User: A helix-borne lysine, just ahead of a tyrosine on a strand, marks the patch to consider on this target, an archaeal HEPN domain-containing protein.

The target sequence is: MDIEECYSKGFIRKTSIDKELMKSLVKMSESKIIAINSAKIDEITISAYVSMAYDALREILEAICIGKGYKVTSHQCIGELLKTITLNFEYVEFDRMRYIRNGINYYGKEIDLEQGKELLQKILALRVKIKERELKN

The starting binder, a nanobody, is: QVQLVEYGGGSVQAGGYLRLSCVASGSNIIIDEGGWYRQAPGKERELVASINNDLNTYYADSVKGRFTISRDNAKNTVYLQMNSLKPEDTAVYYCAAVIRGRYHQIYWGQGTQVTVSS

Modelled complex:
Amino acid sequence: MDIEECYSKGFIRKTSIDKELMKSLVKMSESKIIAINSAKIDEITISAYVSMAYDALREILEAICIGKGYKVTSHQCIGELLKTITLNFEYVEFDRMRYIRNGINYYGKEIDLEQGKELLQKILALRVKIKERELKN
Amino acid sequence: QVQLVEYGGGSVQAGGYLRLSCVASGSNIIIDEGGWYRQAPGKERELVASINNDLNTYYADSVKGRFTISRDNAKNTVYLQMNSLKPEDTAVYYCAAVIRGRYHQIYWGQGTQVTVSS
């Protein structure tokens, strides 16, 4: 789905800037990080924490979109929009993370523990990098 | 229609300085985010610095402490002050901008050559 399709289907809409929603999204993201940092991660739990880390990243990305005056209701369309409203968005990396998370959540795919730990750390690192670059001040 | 024009490129000796300007023209232009990319021959284009409308800045590690990005919204202009220039800073520098209300694309300037001789 390209950006024109995202707009025509209503997955991206222009809106007023909502700073309270931005703050709430960031707080929700931070709460997930706290939970992940306290977690016992093993073969049984790795998929849940990868999904949680992805959601924490997505909340930062949604906060960025809200801060620029856009509401986005599709995970694919978040990425398409960020390519056009921010410089230097890590689209390929994000789109791969979204793809893997969908496999876990909707198709019951298992992730190898060591590969899952690596992915988890990549998601967490990307989240911090983007938050610092776009939301620091 | 939006046009970005770069100014201030040129040749300097290592240790020198240049200031690049990028002027956005068009009706009702609001720069949401402005930045500078560079591309050396045979290399990929890289983001050097950016600044958004809240004045949050980003710098590539290779230029931190030497380059400063700034903006003048009244003039629709983004500046890159380049100090302590090195031969490896030699590249074509491109202005890039996200324009509010024109969110289907990022806008690009034509590029300006910066050459730093040893």

How should I read the changes made to it?

Model: All structures and binding outcomes here are computed, not measured. Each mutant is built on the current lead and compared with it. Numbering runs sequentially along each chain, without an antibody scheme.

User: Is Tyr103Ile, in CDR3, a downgrade from the starting design?

Model: Yes, a predicted downgrade. Neither the start nor the mutant has a reliable placement on the target, so contacts cannot say why.

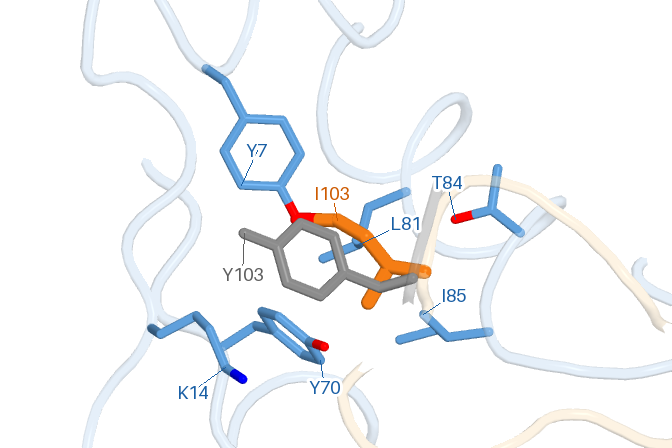
Tyr103Ile near the target's Tyr70, Thr84 and Ile85, with the old side chain gray, the new one orange and target residues blue. Only one of the repeated predictions is pictured each time, with dashes for its possible hydrogen bonds; the discussion ignores those that don't recur across predictions.

User: With Ser50Gly/Thr57Ile in CDR2, does the binder become less sticky?

Model: Yes, it is modelled as less sticky. Both positions lose a hydroxyl, but the docking remains too uncertain to tie that to any contact.

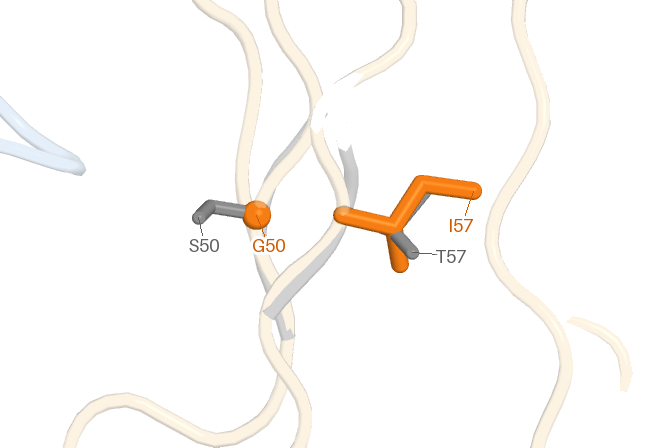
Ser50Gly/Thr57Ile, with no target residue near enough to draw.

User: Would Asp32Tyr/Glu33Gln/Asn56Tyr help or hurt?

Model: It is predicted to hurt. CDR1 gives up its negative charges and CDR2 gains an aromatic ring, with still no dependable arrangement to interpret. The start remains the current lead.

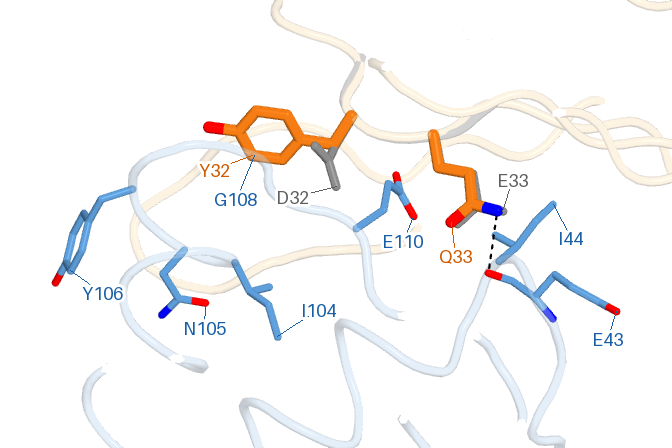
Asp32Tyr and Glu33Gln in superimposed models, with the target's Ile104, Asn105 and Tyr106.

User: Estimate whether Asp54Trp/Arg102Glu improves, impairs or maintains binding.

Model: It likely improves binding, and becomes the current lead. The model now settles on a site. Trp54 in CDR2 lies against the target's Lys136, whose long hydrocarbon stem suits a broad ring, while Glu102 in CDR3 has no lasting partner. The tryptophan is the more visible contributor, but the changes are not tested separately.

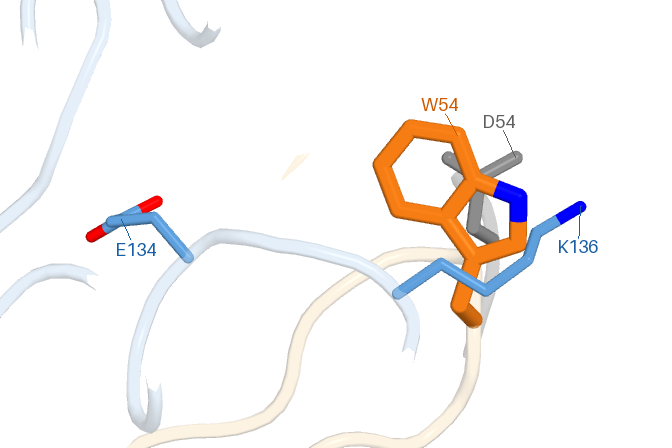
Asp54Trp with the target's Glu134 and Lys136.

User: Does the binder bind better with Glu33Leu?

Model: No, predicted binding is far worse. Glu33 in CDR1 forms a salt bridge with the target's Lys68, rests against its Thr86 and Leu87, and hydrogen-bonds to the Leu87 backbone. Leucine can make neither polar interaction, and the placement becomes unreliable. Those bonds apparently outweigh any repulsion from the target's nearby Glu134.

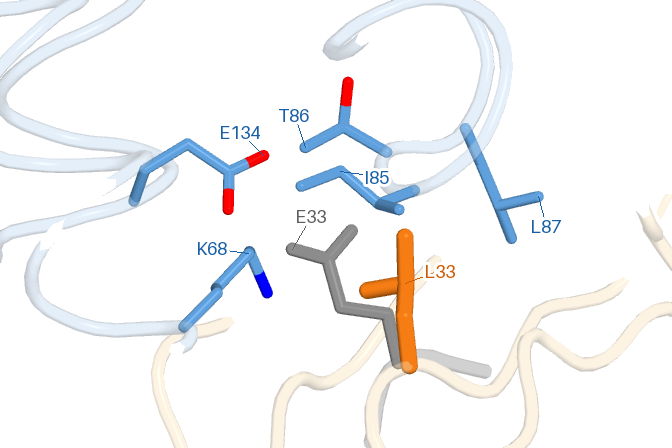
Glu33Leu with the target's Lys68, Thr86, Leu87 and Glu134.

User: Should His104Thr count as a downgrade?

Model: No, the model makes it a lateral move, and it is not kept. Either side chain at this CDR3 position only grazes the target's Thr84, so little is gained or lost.

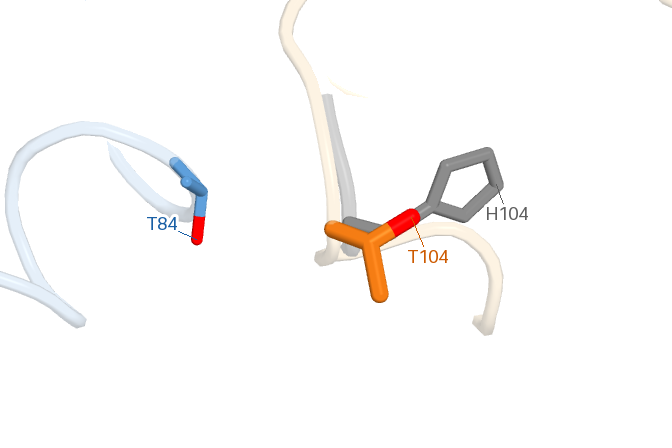
His104Thr beside the target's Thr84.

User: Does Tyr103Arg/His104Leu/Gln105Ala make the binder less sticky?

Model: No, it is computed to be stickier, and becomes the current lead. Tyr103 had leaned on the target's Tyr70 and Ile85, with its backbone bonded to Thr84. Arg103 instead reaches the target's Glu4 for a salt bridge and lies along Tyr7. Leu104 takes over the Tyr70 and Ile85 surface, touches the target's Lys68, and hydrogen-bonds through its backbone to Tyr70. Position 105 still just brushes Thr84, and the binder's Glu33 loses touch with Thr86. CDR3 seems to benefit from matching charge with charge and a greasy side chain with a greasy patch, though the credit cannot be divided.

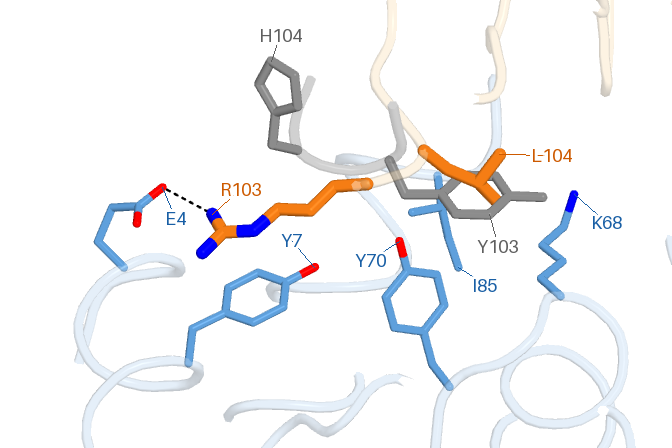
Tyr103Arg and His104Leu in superimposed models, with the target's Glu4, Tyr7, Lys68, Tyr70 and Ile85.

User: Would Trp54Ser/Ala97Thr/Arg103Leu help or hurt?

Model: The prediction is that it hurts. Leu103 meets the target's Tyr7 and Lys14 but cannot pair with Glu4. Ser54 trades the ring's contact with Lys136 for a backbone hydrogen bond to the target's Asn137, and Thr97 loses alanine's faint touch on Leu87. The binder's Asn56 gains bonds to Lys136 and Asn137, while its Arg100 comes near the like-charged Lys14. The new hydrogen bonds seem not to repay the losses.

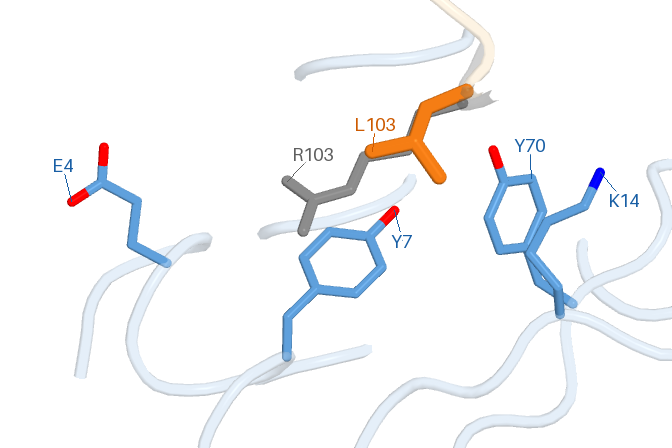
Arg103Leu with the target's Glu4, Tyr7, Lys14 and Tyr70.

User: Is Trp54Leu/Tyr58Gln/Leu104Val likely to improve, impair or maintain binding?

Model: It likely impairs it. Leu54 leaves the target's Lys136 and only skims Glu134 and Asn137. Val104 keeps Tyr70 and Ile85 but loses Lys68 and the backbone bond to Tyr70. Gln58 in CDR2 sits against the target's Arg133 as tyrosine did. Shorter reach at 54 and 104 is a plausible cause.

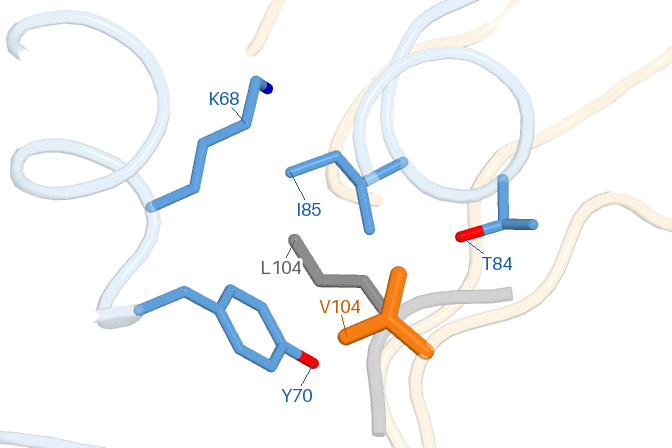
Leu104Val with the target's Lys68, Tyr70 and Ile85.

User: Is binding better with Asn56Val/Tyr58Thr/Val98Gln?

Model: No, it is predicted to be much worse, with no trustworthy placement. Asn56 had hydrogen-bonded to the backbone of the target's Glu132 and Leu135, which a valine side chain cannot do. Tyr58 had covered Arg133, and Val98 in CDR3 had nestled against the target's Ile85, Thr86 and Leu87, a largely nonpolar stretch ill suited to glutamine. Any of these could be responsible.

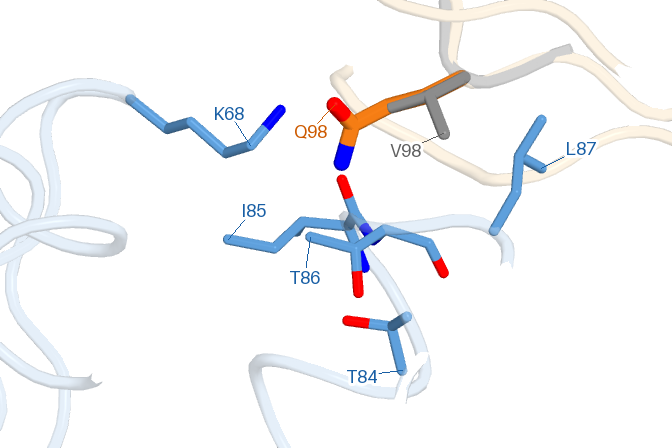
Val98Gln in superimposed models, with the target's Ile85, Thr86 and Leu87.

User: Is Arg103Phe a downgrade from the current lead?

Model: Yes, a large one in the model. The ring keeps the target's Tyr7 but forfeits the Glu4 salt bridge. Next door, Leu104 loses the target's Lys68 and Ile85 and its backbone bond to Tyr70. The binder's Glu33 regains Thr86 and its Gly101 backbone bonds to Lys14, yet the disturbance to CDR3 appears to dominate.

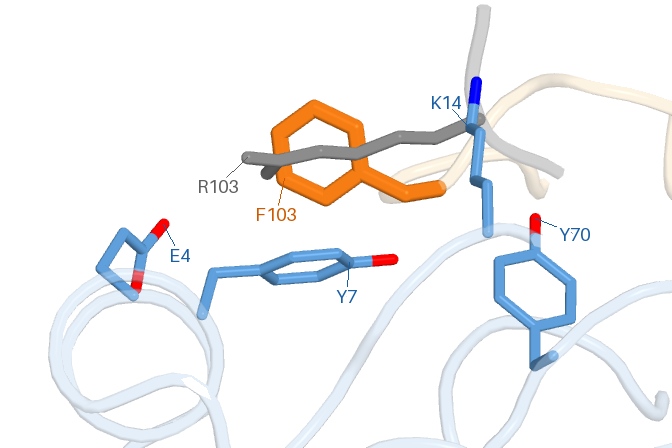
Arg103Phe with the target's Glu4, Tyr7, Lys14 and Tyr70.

User: Does the binder become less sticky with Arg103Met?

Model: Yes, it is expected to be less sticky. Methionine is long and flexible like arginine but uncharged, and it holds neither Glu4 nor Tyr7 on the target. Taken with phenylalanine and leucine, this suggests that positive charge matters here.

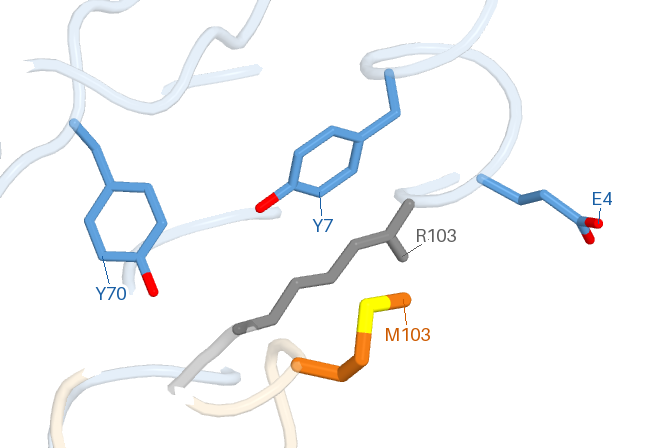
Arg103Met with the target's Glu4, Tyr7 and Tyr70.

User: Would Gly34Trp/Asn56Gln/Arg103Leu help or hurt?

Model: It is predicted to hurt badly, leaving the docking uncertain. Gly34 in CDR1 had just reached the target's Leu87, so tryptophan may not fit. Gln56 lengthens the side chain that bonded to the target's Glu132 and Leu135 backbone, and Leu103 again removes the partner for Glu4. The damage cannot be assigned to one change.

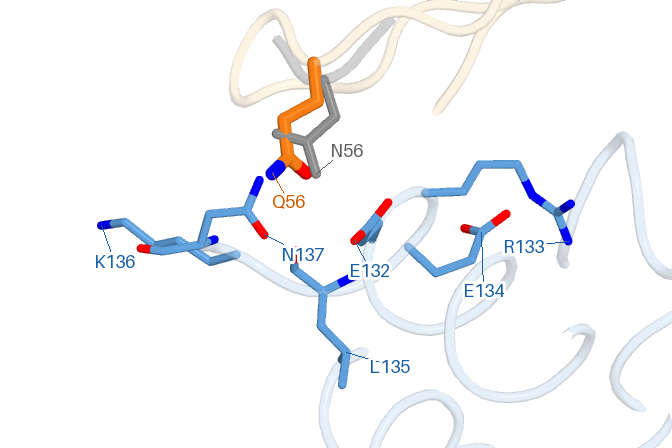
Asn56Gln in superimposed models, with the target's Glu132 through Asn137.

User: What is the estimate for Ile30Arg: improved, impaired or maintained binding?

Model: Likely improved, and it becomes the current lead. Neither residue at this CDR1 position keeps hold of the target, so any effect seems indirect. Elsewhere, Trp54 gains contact with the target's Met22 and Gly67, and Arg100 hydrogen-bonds to the backbone of the target's Lys68.

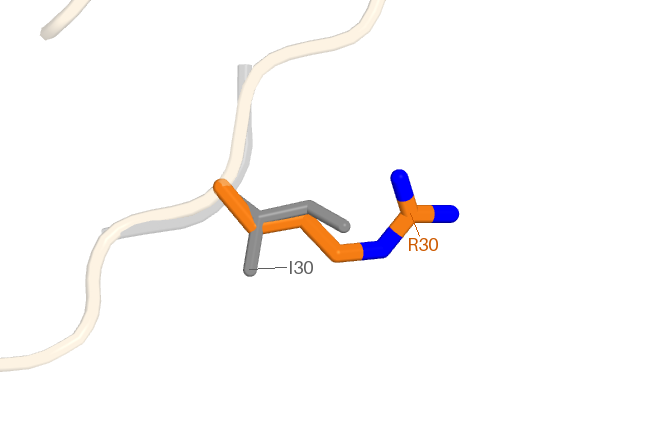
Ile30Arg, with no target residue near enough to draw.

User: Does the binder bind better with Ile99Val?

Model: No, predicted binding is about the same, and the current lead stays. Neither residue at this CDR3 position engages the target steadily. Trp54 loses Met22 and Gly67, and the framework's Tyr37 loses a hydrogen bond to the target's Leu87 backbone, so those contacts may count for little individually.

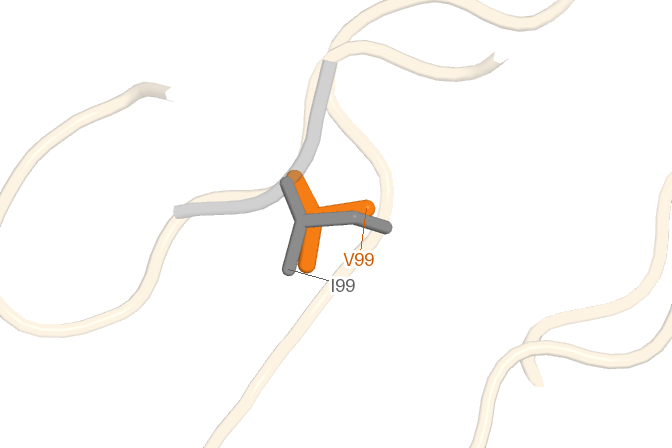
Ile99Val, with no target residue near enough to draw.

User: Would Leu55Gly/Ile99Val/Arg100Ala be a downgrade?

Model: No, it is a predicted upgrade and becomes the current lead. Positions 55 and 99 have no stable target contact before or after, and Ala100 gives up arginine's bond to the Lys68 backbone. In CDR2, Asn52 swaps a bond to the target's Glu134 backbone for one to Leu135, and Asn56 comes to rest against Asn137. Glycine at 55 may let that loop settle, but the contacts do not clearly explain the gain.

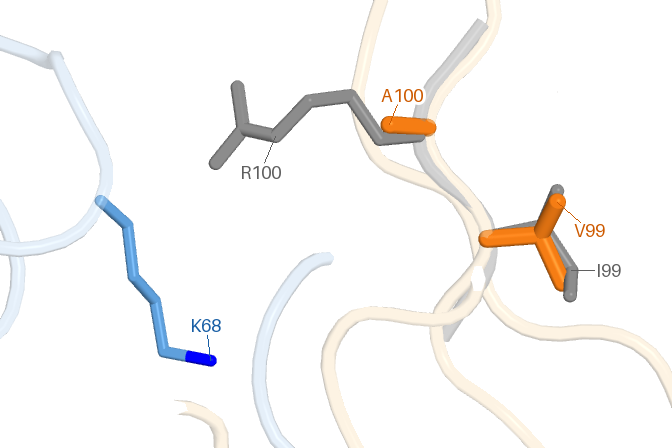
Arg100Ala and Ile99Val, with the target's Lys68.

User: Is the binder less sticky with Gly35Val/Ile106Tyr?

Model: Yes, far less sticky by the model, which no longer places it reliably. Gly35 in CDR1 had lightly touched the target's Leu87, and Ile106 in CDR3 had fitted against Thr84 and Leu87. Both changes add bulk around that target leucine, so crowding is a reasonable guess.

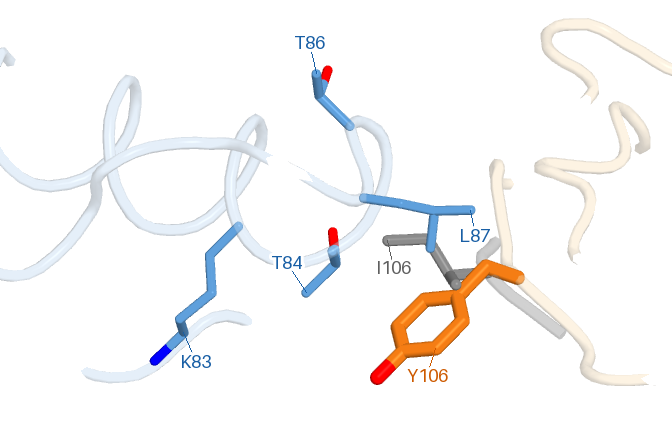
Ile106Tyr with the target's Lys83, Thr84, Thr86 and Leu87.

User: Would Leu104Gln/Ile106Glu help or hurt?

Model: It is predicted to hurt greatly. Gln104 keeps its contact and backbone bond with the target's Tyr70, but loses Ile85 and exchanges packing against Lys68 for a bond to its backbone. Glu106 retains the target's Leu87 but loses Thr84. The binder's Tyr37 gains a bond to the Asn88 backbone, Asn52 shifts from the Arg133 and Leu135 backbone to that of Glu134, and Asn56 leaves Asn137. Polar groups probably make poor cover for this hydrophobic surface.

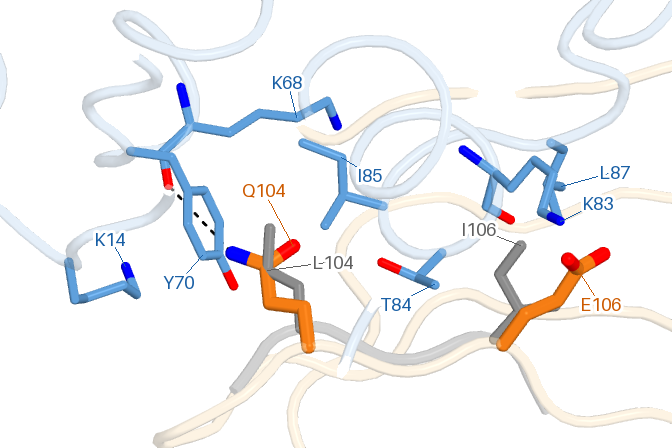
Leu104Gln/Ile106Glu with the target's Lys68, Tyr70, Thr84, Ile85 and Leu87.

User: Which design comes out best overall?

Model: The one carrying Ile30Arg/Asp54Trp/Leu55Gly/Ile99Val/Arg100Ala/Arg102Glu/Tyr103Arg/His104Leu/Gln105Ala. It is predicted to bind far better than the start, with a confidently modelled interface.

Its sequence is: QVQLVEYGGGSVQAGGYLRLSCVASGSNIRIDEGGWYRQAPGKERELVASINNWGNTYYADSVKGRFTISRDNAKNTVYLQMNSLKPEDTAVYYCAAVVAGERLAIYWGQGTQVTVSS

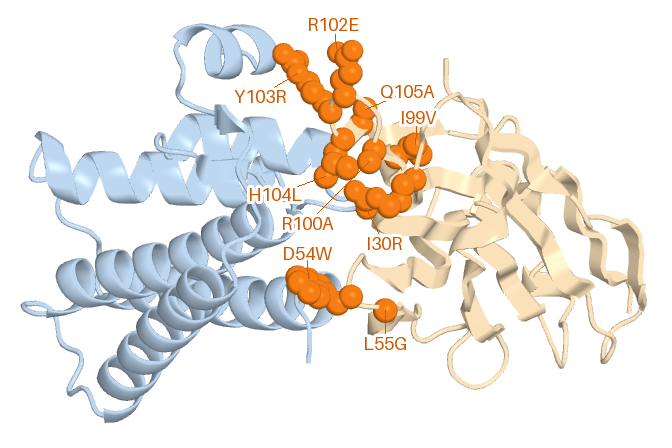
The final complex, with the target pale blue, the binder pale orange and side chains that differ from the start as orange spheres.

User: What does this target want from a binder?

Model: The predictions favor complementary charges around a hydrophobic patch. The target's Lys68 pairs with the binder's Asp32 and Glu33, and its Glu4 with Arg103. Single changes support Glu33 and Arg103 most directly.

The evidence for the rest comes from combined changes and modelled contacts. Aliphatic Val98, Leu104 and Ile106 suit the target's Tyr70 and its Thr84 to Leu87 stretch. In CDR2, the large ring of Trp54 spans the target's Met22, Gly67, Leu135 and Lys136, Asn52 and Asn56 offer short amides to the backbone near the target's C-terminus, and Tyr58 covers Arg133.

The predictions disfavor losing the charge at binder positions 33 or 103. More tentatively, they argue against shrinking 54, enlarging the glycines at 34 and 35, and putting polar side chains at 98, 104 and 106 where these meet the hydrophobic patch.